Designing a nanobody against an XRE-family helix-turn-helix regulator

This site mixes hydrophobic helix surfaces with charged side chains and loop backbone. The chemical problem is to cover the nonpolar parts while giving partners to any polar groups that lose their water. The target is a Xanthomonadales transcriptional regulator with an XRE-family helix-turn-helix domain, possibly shown as just one domain.

Target: MDPSVASPRVNQYERGKHTPDSSTLGKLGQVLNVPIAYFYAEDEDLALVIVAFHRSSAAARRRLIATLPKI

Starting nanobody: EVQLQASGGGLVQAGGSLRLSCAASGSVRNIYAMAWYRQSPGKERELVAKSLRAVIEYADSVKGRFTISNDAAKNTVDLQMNSLKPEDTAVYYCNAYDASYRGGRSYVVDVWGQGTQVTVSS

Predicted structure:
Amino acid sequence: MDPSVASPRVNQYERGKHTPDSSTLGKLGQVLNVPIAYFYAEDEDLALVIVAFHRSSAAARRRLIATLPKI
Amino acid sequence: EVQLQASGGGLVQAGGSLRLSCAASGSVRNIYAMAWYRQSPGKERELVAKSLRAVIEYADSVKGRFTISNDAAKNTVDLQMNSLKPEDTAVYYCNAYDASYRGGRSYVVDVWGQGTQVTVSS
């Protein structure tokens, strides 16, 4: 088990002075086929869910939403 | 700036295995994805495998035979290639998508390493 997996290594953006602006993240999202929310998801499972949903058909999205717990 | 160094290519018999490695150096904290592409003679470069944190993508032609993995401590992405076939013969390139900062603005850069030749004989 690796307790350090909270920060992905391939996406090793450290908090600092030079955060990419939303236009740049939008372009990255188009190239990588991920929505901009992906870049802000700190939880790896959440990031995966975001991408899976983004890439799903409308029918698959509706099925997923129907299974979510009520909030 | 990010620099990429690919290694591990070579000559192998069909059914064999190779492990490619791509090491990133420089401003590695700006890397958002790393990938392997390949190009056979007379063909366009094609995606083999891409890693975006837990999101991993493979070309249909390599699924089940190739495995991409990363080592966050070493800033490397490896491609384990098993059950190699002659059609896997190609120059393999590693690639990273980077967000560079210049003049108060950020912008997307795709970075490419030098290719490494993989040759699979019958």

Every structure and binding effect here is computed by a model, not measured. Numbering runs sequentially along each chain rather than by an antibody scheme. Mutations are always in the nanobody, and each variant is built on and compared with the incumbent, the best design so far.

1. Problem: What do L52Q and R53H in CDR2 do alongside Y101L in CDR3? Solution: Predicted affinity decreases, and the variant cannot be placed reliably. In the incumbent, L52 touches target L32, Y101 touches target H18, and R53 pairs with target E44 while hydrogen-bonding to the backbone of Y38 and A41. Histidine, shorter and mostly neutral, is unlikely to replace that arginine.

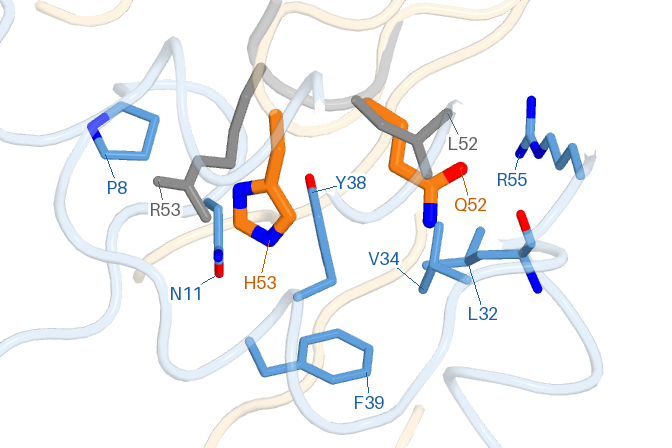
R53H and L52Q near target L32 and Y38, with old side chains gray, new ones orange and target residues blue. In every panel, a dashed line is a polar contact in that particular model; some don't hold up in repeat predictions, and the text doesn't count them.

2. Problem: How does M34F in CDR1 fare with R53N and Y101E? Solution: It ranks worse, with no dependable binding geometry. M34 originally rests against target V10. Asparagine lacks the charge R53 offers target E44, though any of these mutations could be responsible.

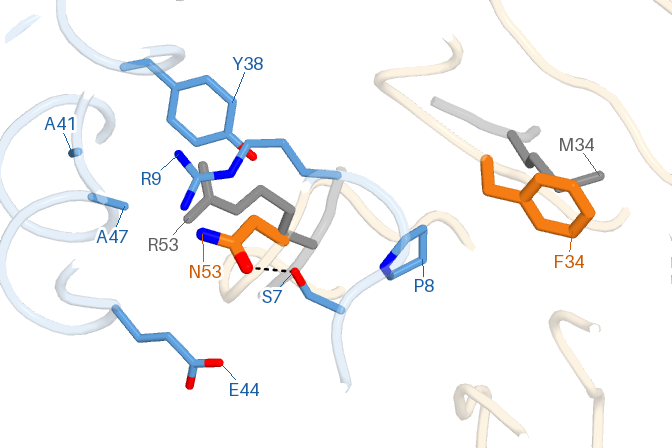
R53N and M34F with target P8, Y38 and E44.

3. Problem: What follows from I31F in CDR1 and R53F? Solution: The pair is predicted to impair binding, and placement becomes uncertain. The original I31 touches target V10 and forms a backbone hydrogen bond with Q12. Phenylalanine at 53 might cover target Y38, but cannot supply arginine's side-chain hydrogen bonds or charge.

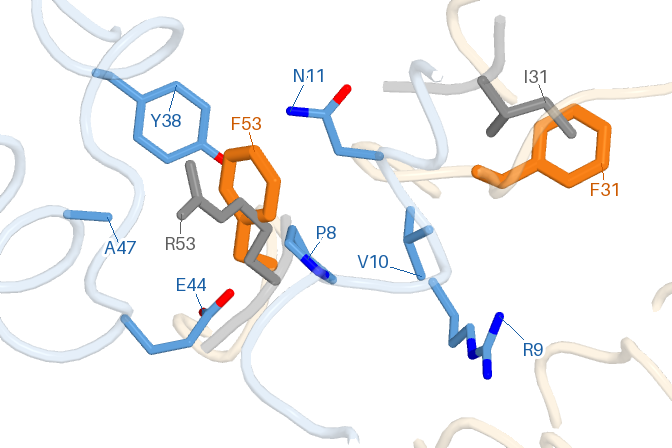
R53F and I31F near target V10, Y38 and E44.

4. Problem: What happens with Y32L in CDR1 plus Y97H and Y107D in CDR3? Solution: The modelled interface deteriorates, leaving no trustworthy pose. Y32 normally covers target P20, L28 and F39, and Y97 covers V31 and L32, whereas Y107 only grazes T24. Smaller replacements probably cover this nonpolar patch poorly.

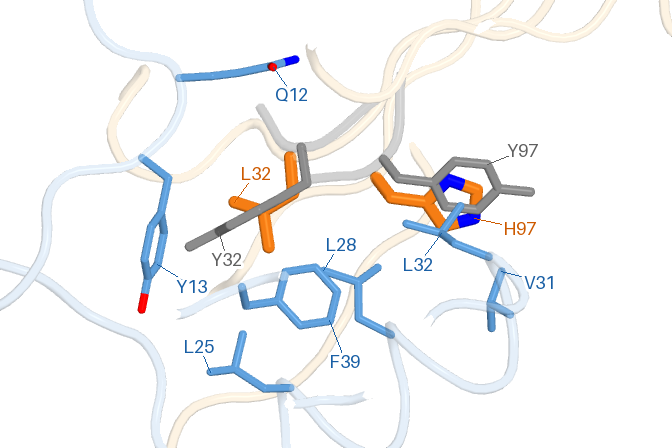
Y32L and Y97H near target L28, V31, L32 and F39.

5. Problem: What if Y32L is instead paired with R29F, also in CDR1? Solution: This variant ranks worse and has no secure placement. Arginine's contact with target E14 is given up along with the Y32 ring. Recurrence casts suspicion on Y32L without isolating it.

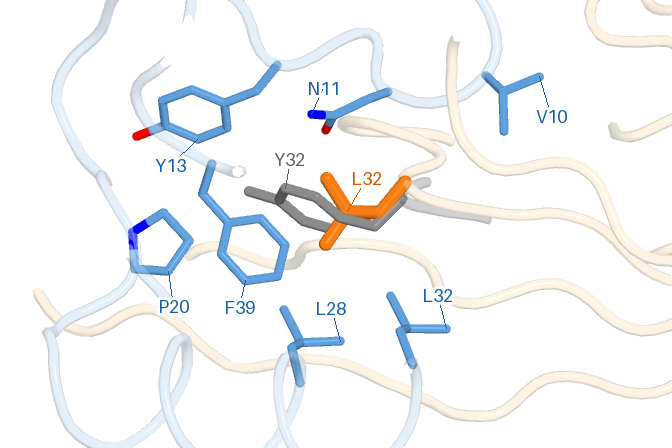
Y32L near target P20, L28 and F39.

6. Problem: What does Y32N do alone? Solution: It is predicted to be damaging, and the model settles on no pose. This isolates position 32: a small polar amide is apparently a poor substitute for a ring lying against target P20, L28 and F39.

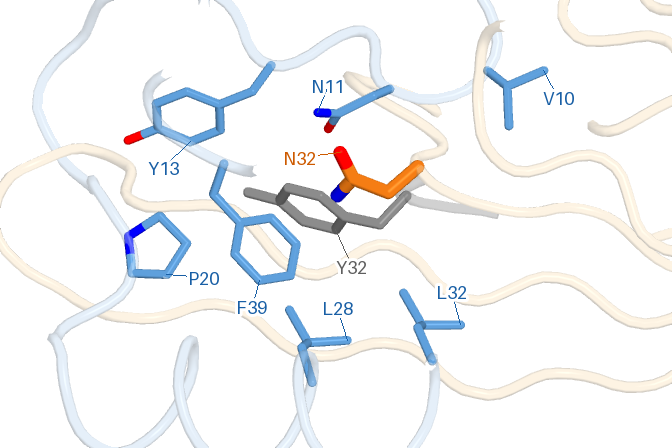
Y32N near target P20, L28 and F39.

7. Problem: How does V55T in CDR2 combine with Y101F and S106G in CDR3? Solution: Predicted affinity decreases, and the pose is unresolved. Threonine adds polarity where V55 meets target L48 and V51, glycine removes a hydroxyl from the hydrogen-bonding site at target D21 and T24, and the ring beside H18 loses its own hydroxyl. Their shares cannot be separated.

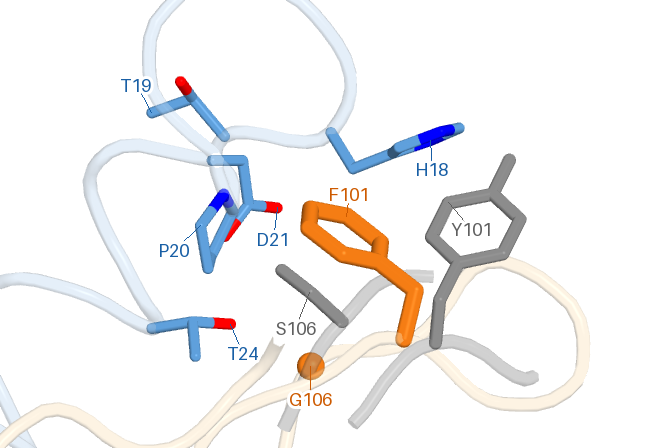
S106G and Y101F near target H18, D21 and T24.

8. Problem: What does A54K in CDR2 do alone? Solution: Predicted affinity increases, making this the incumbent. Alanine scarcely reaches target E44 and L48, while lysine lies along both and forms a salt bridge with D45. Reach and complementary charge plausibly outweigh the backbone hydrogen bond from L52 to target Y38, lost as the pose shifts.

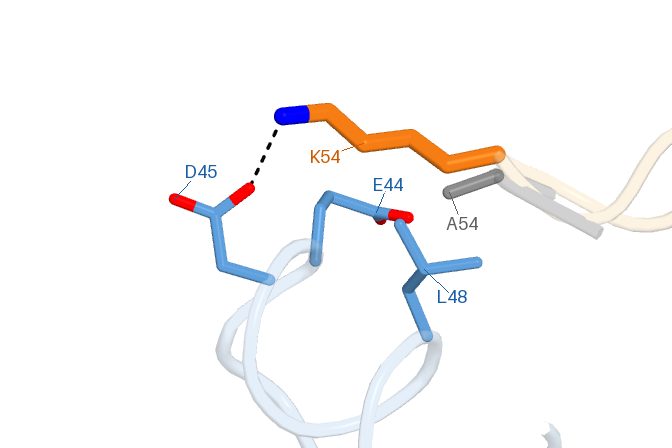
A54K with target E44, D45 and L48.

9. Problem: What is the effect of Y32V, A33W and R53T? Solution: The modelled interface deteriorates sharply, with no credible pose. The Y32 ring and the R53 salt bridge are both sacrificed, and a bulky indole replaces the methyl touching target L32. Each is a plausible cause.

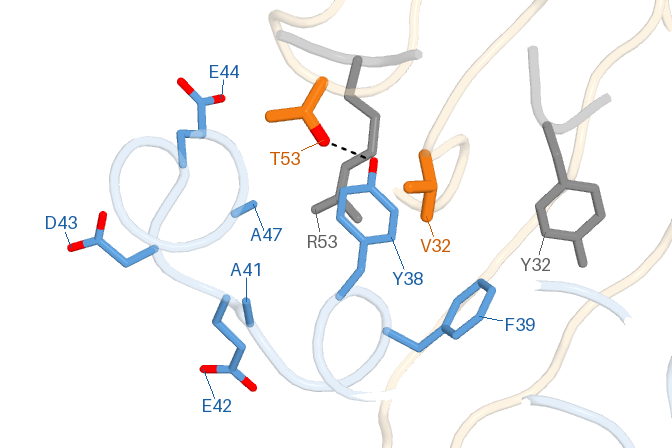
R53T and Y32V near target Y38, F39 and E44.

10. Problem: How does R29S fare with S100G in CDR3? Solution: The pair is predicted to be advantageous and is carried forward. Neither original residue has a stable contact in the incumbent, nor does S29, while G100 brushes target H18, T19 and P20. The pose shifts: N30 bonds to target H18's backbone, Y32 reaches L25 and Y97 reaches L28, although S106 loses some contact with P20 and T24. The benefit may therefore be indirect.

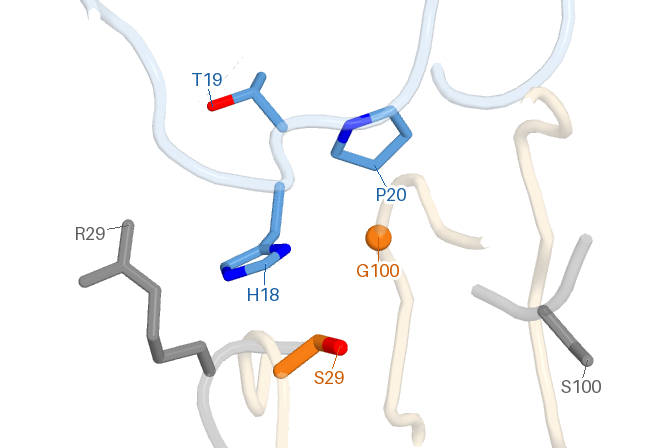
R29S and S100G with target H18, T19 and P20.

11. Problem: What comes of V55M and Y101H? Solution: They are predicted to impair binding. Methionine adds target L48 to valine's contact with V51, and histidine preserves the packing and backbone bond to target H18. However, the pose moves and K54 loses its salt bridge with target D45, a possible explanation.

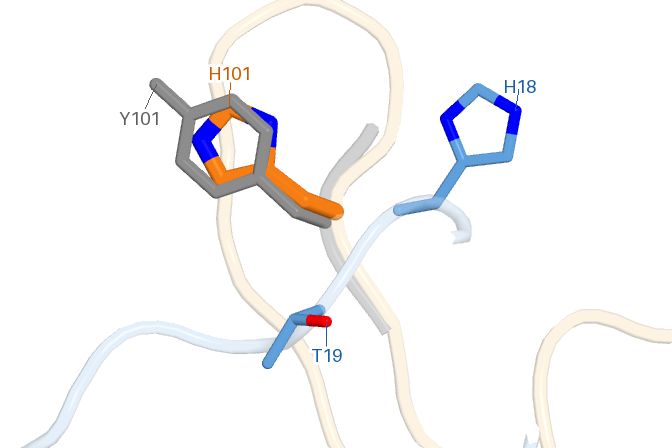
Y101H beside target H18 and T19.

12. Problem: How do S29T, Y32F and the CDR3 mutation V108T rank together? Solution: They rank far worse. T29 gains target H18, and F32 keeps tyrosine's partners while adding Y13. In the shifted pose, T108 only skims target T24, and S106 trades its hydrogen bond to T24 for one to D21. These contacts do not readily explain so large a drop.

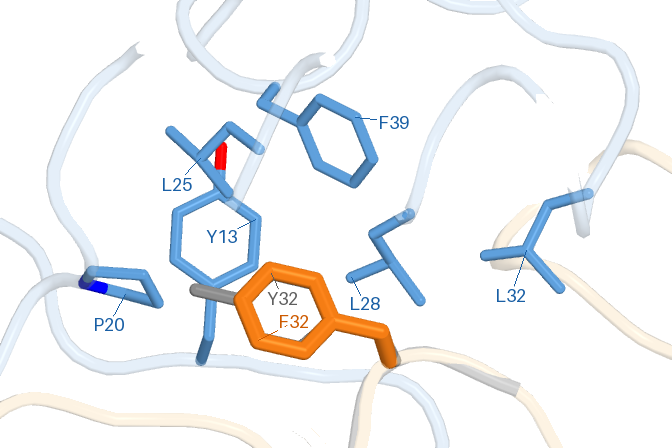
Y32F among target Y13, P20, L25, L28 and F39.

13. Problem: What do S29H, K54S and V55L do? Solution: Predicted affinity decreases steeply. H29 gains target E14 and L55 gains L48, but S54 offers only a hydrogen bond to E44 in place of lysine's packing and D45 salt bridge. The binder moves, losing hydrogen bonds from N30 and S106 while regaining that from L52. The missing charge probably contributes.

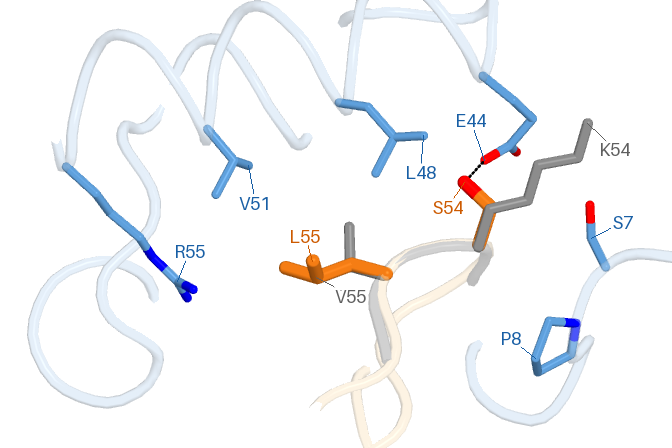
K54S and V55L near target E44, L48 and V51.

14. Problem: What if S29H comes with A33Y and Y101Q? Solution: The combination is predicted to be very damaging. H29 finds no lasting partner, Y33 touches target L32 as alanine did, and Q101 keeps the backbone bond to target H18 but not the packing. V108 leaves target T24, perhaps because extra bulk at 33 displaces the binder.

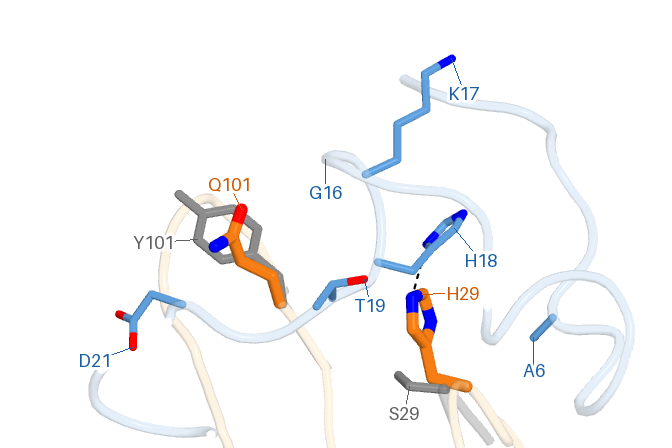
Y101Q and S29H with target K17, H18 and T19.

15. Problem: How do L52M, G100N and Y107F affect the complex? Solution: The modelled interface deteriorates. M52 extends from target L32 to V34, F107 still just grazes T24, and N100 loses glycine's light contacts. With the shifted pose, N30 releases target H18 and Y32 leaves P20 and L25, partly undoing the gains of variant 10.

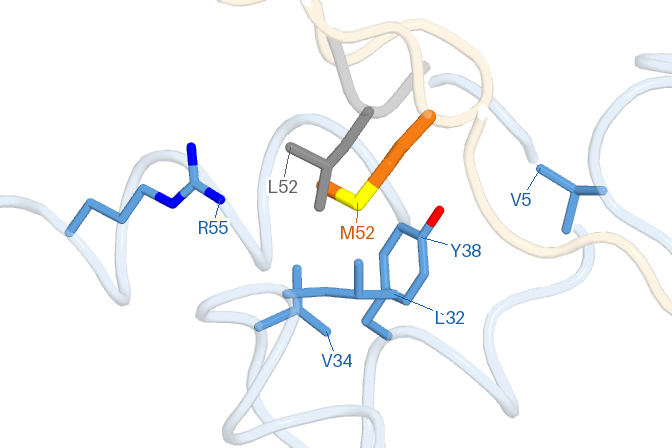
L52M near target L32, V34 and Y38.

16. Problem: What results from Y32L, K54A and S106L? Solution: The variant ranks much worse and cannot be positioned with confidence. It removes the ring on target L28 and F39, the charge facing D45 and the hydroxyl near D21 and T24, so no single loss can be blamed.

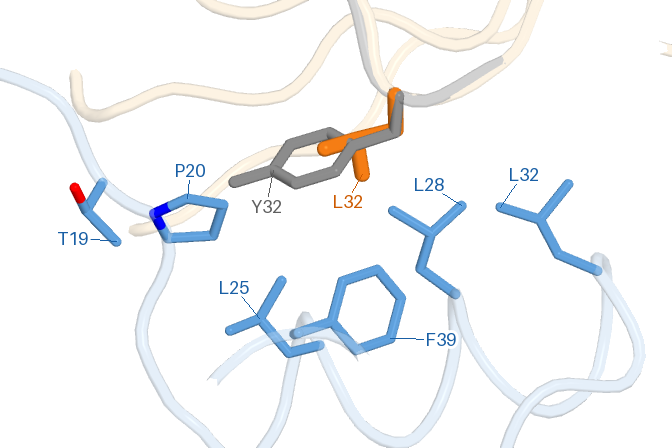
Y32L near target P20, L25, L28 and F39.

17. Problem: What about S29T with S106V? Solution: The pair is predicted to impair binding severely. T29 merely brushes target R15. V106 touches target P20 but loses serine's hydrogen bonds to D21 and T24, and as the pose shifts, N30 and Y101 lose their bonds to H18. This suggests that 106 needs a small polar group, although T29 may contribute.

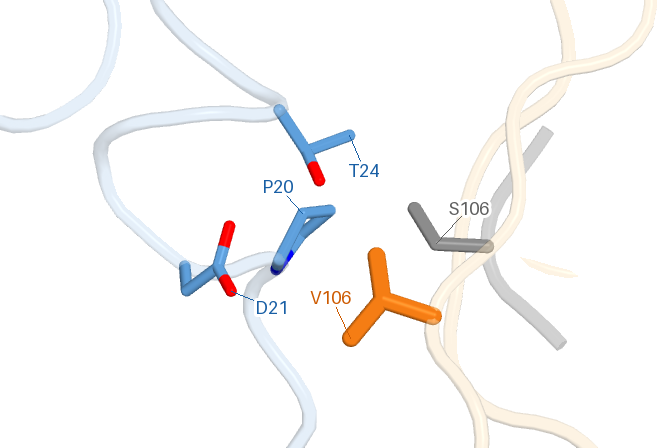
S106V near target P20, D21 and T24.

18. Problem: What do A99G, Y101T and D110E, all in CDR3, do together? Solution: The modelled interface improves, giving a new incumbent. T101 keeps tyrosine's packing and backbone bond with target H18, G99 only brushes P20, and position 110 still lacks a stable contact. S106 now packs against target P20 and T24 and swaps its T24 hydrogen bond for another to D21, while Y32 leaves P20. Smaller side chains may let the loop settle, but no mutation is isolated.

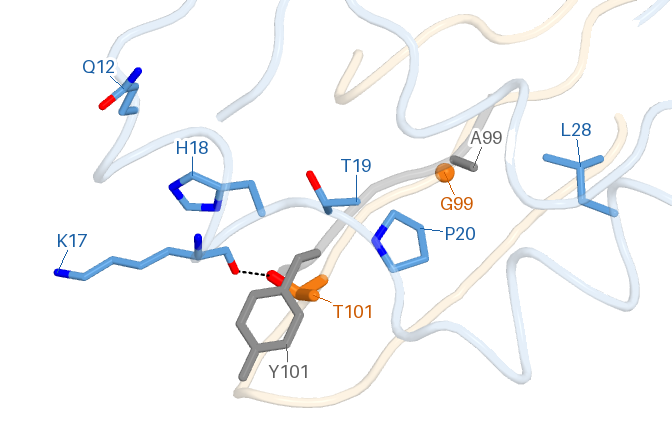
Y101T and A99G near target H18, P20 and L28.

19. Problem: What follows from Y32F and Y97F with E57W in CDR2? Solution: Predicted affinity decreases greatly. W57 forfeits the salt bridge with target R55 and gains no steady partner. In the altered pose, F32 loses target L25, and F97 loses V31 and L32. Both the lost charge pair and the thinner hydrophobic coverage could matter.

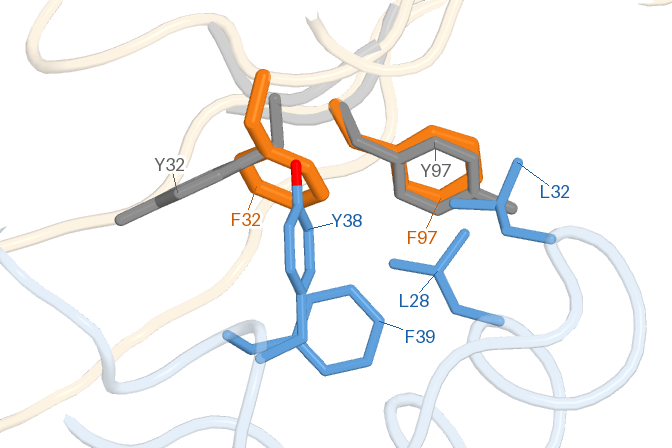
Y32F and Y97F near target L28, L32 and F39.

The best design overall is variant 18, carrying R29S, A54K, A99G, S100G, Y101T and D110E. It ranks far better than the start, and its interface is predicted with confidence.

Final nanobody: EVQLQASGGGLVQAGGSLRLSCAASGSVSNIYAMAWYRQSPGKERELVAKSLRKVIEYADSVKGRFTISNDAAKNTVDLQMNSLKPEDTAVYYCNAYDGGTRGGRSYVVEVWGQGTQVTVSS

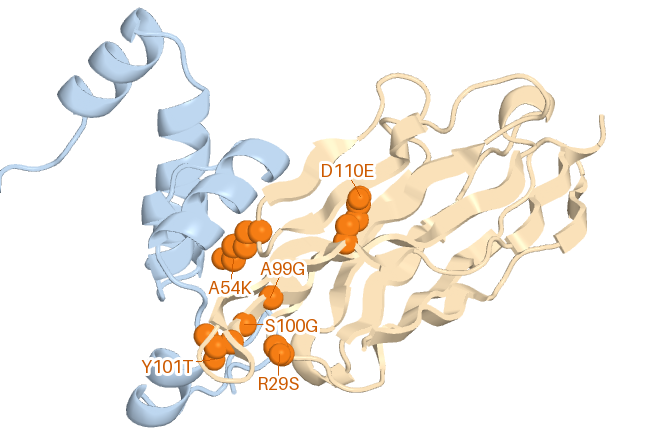
The final complex, with the target pale blue, the nanobody pale orange and side chains that differ from the start as orange spheres.

For this target, the predictions favor a hydrophobic center with matched charges beside it. Tyrosines at nanobody positions 32 and 97, helped by A33 and L52, cover target L25, L28, V31, L32 and F39. In CDR2, long cationic side chains at 53 and 54 meet target E44 and D45, valine at 55 covers L48 and V51, and an acid at 57 meets R55. Along the target's H18 to T24 stretch, the favored design uses hydrogen bonds from N30, the backbone of T101 and a small polar S106, with glycines at 99 and 100 and V108 packing nearby.

The predictions argue against shrinking Y32, removing the CDR2 charges, enlarging A33 or making 106 hydrophobic, and even Y32F appears only in much poorer variants. Only A54K and Y32N are tested alone, so the other preferences are inferred from combinations.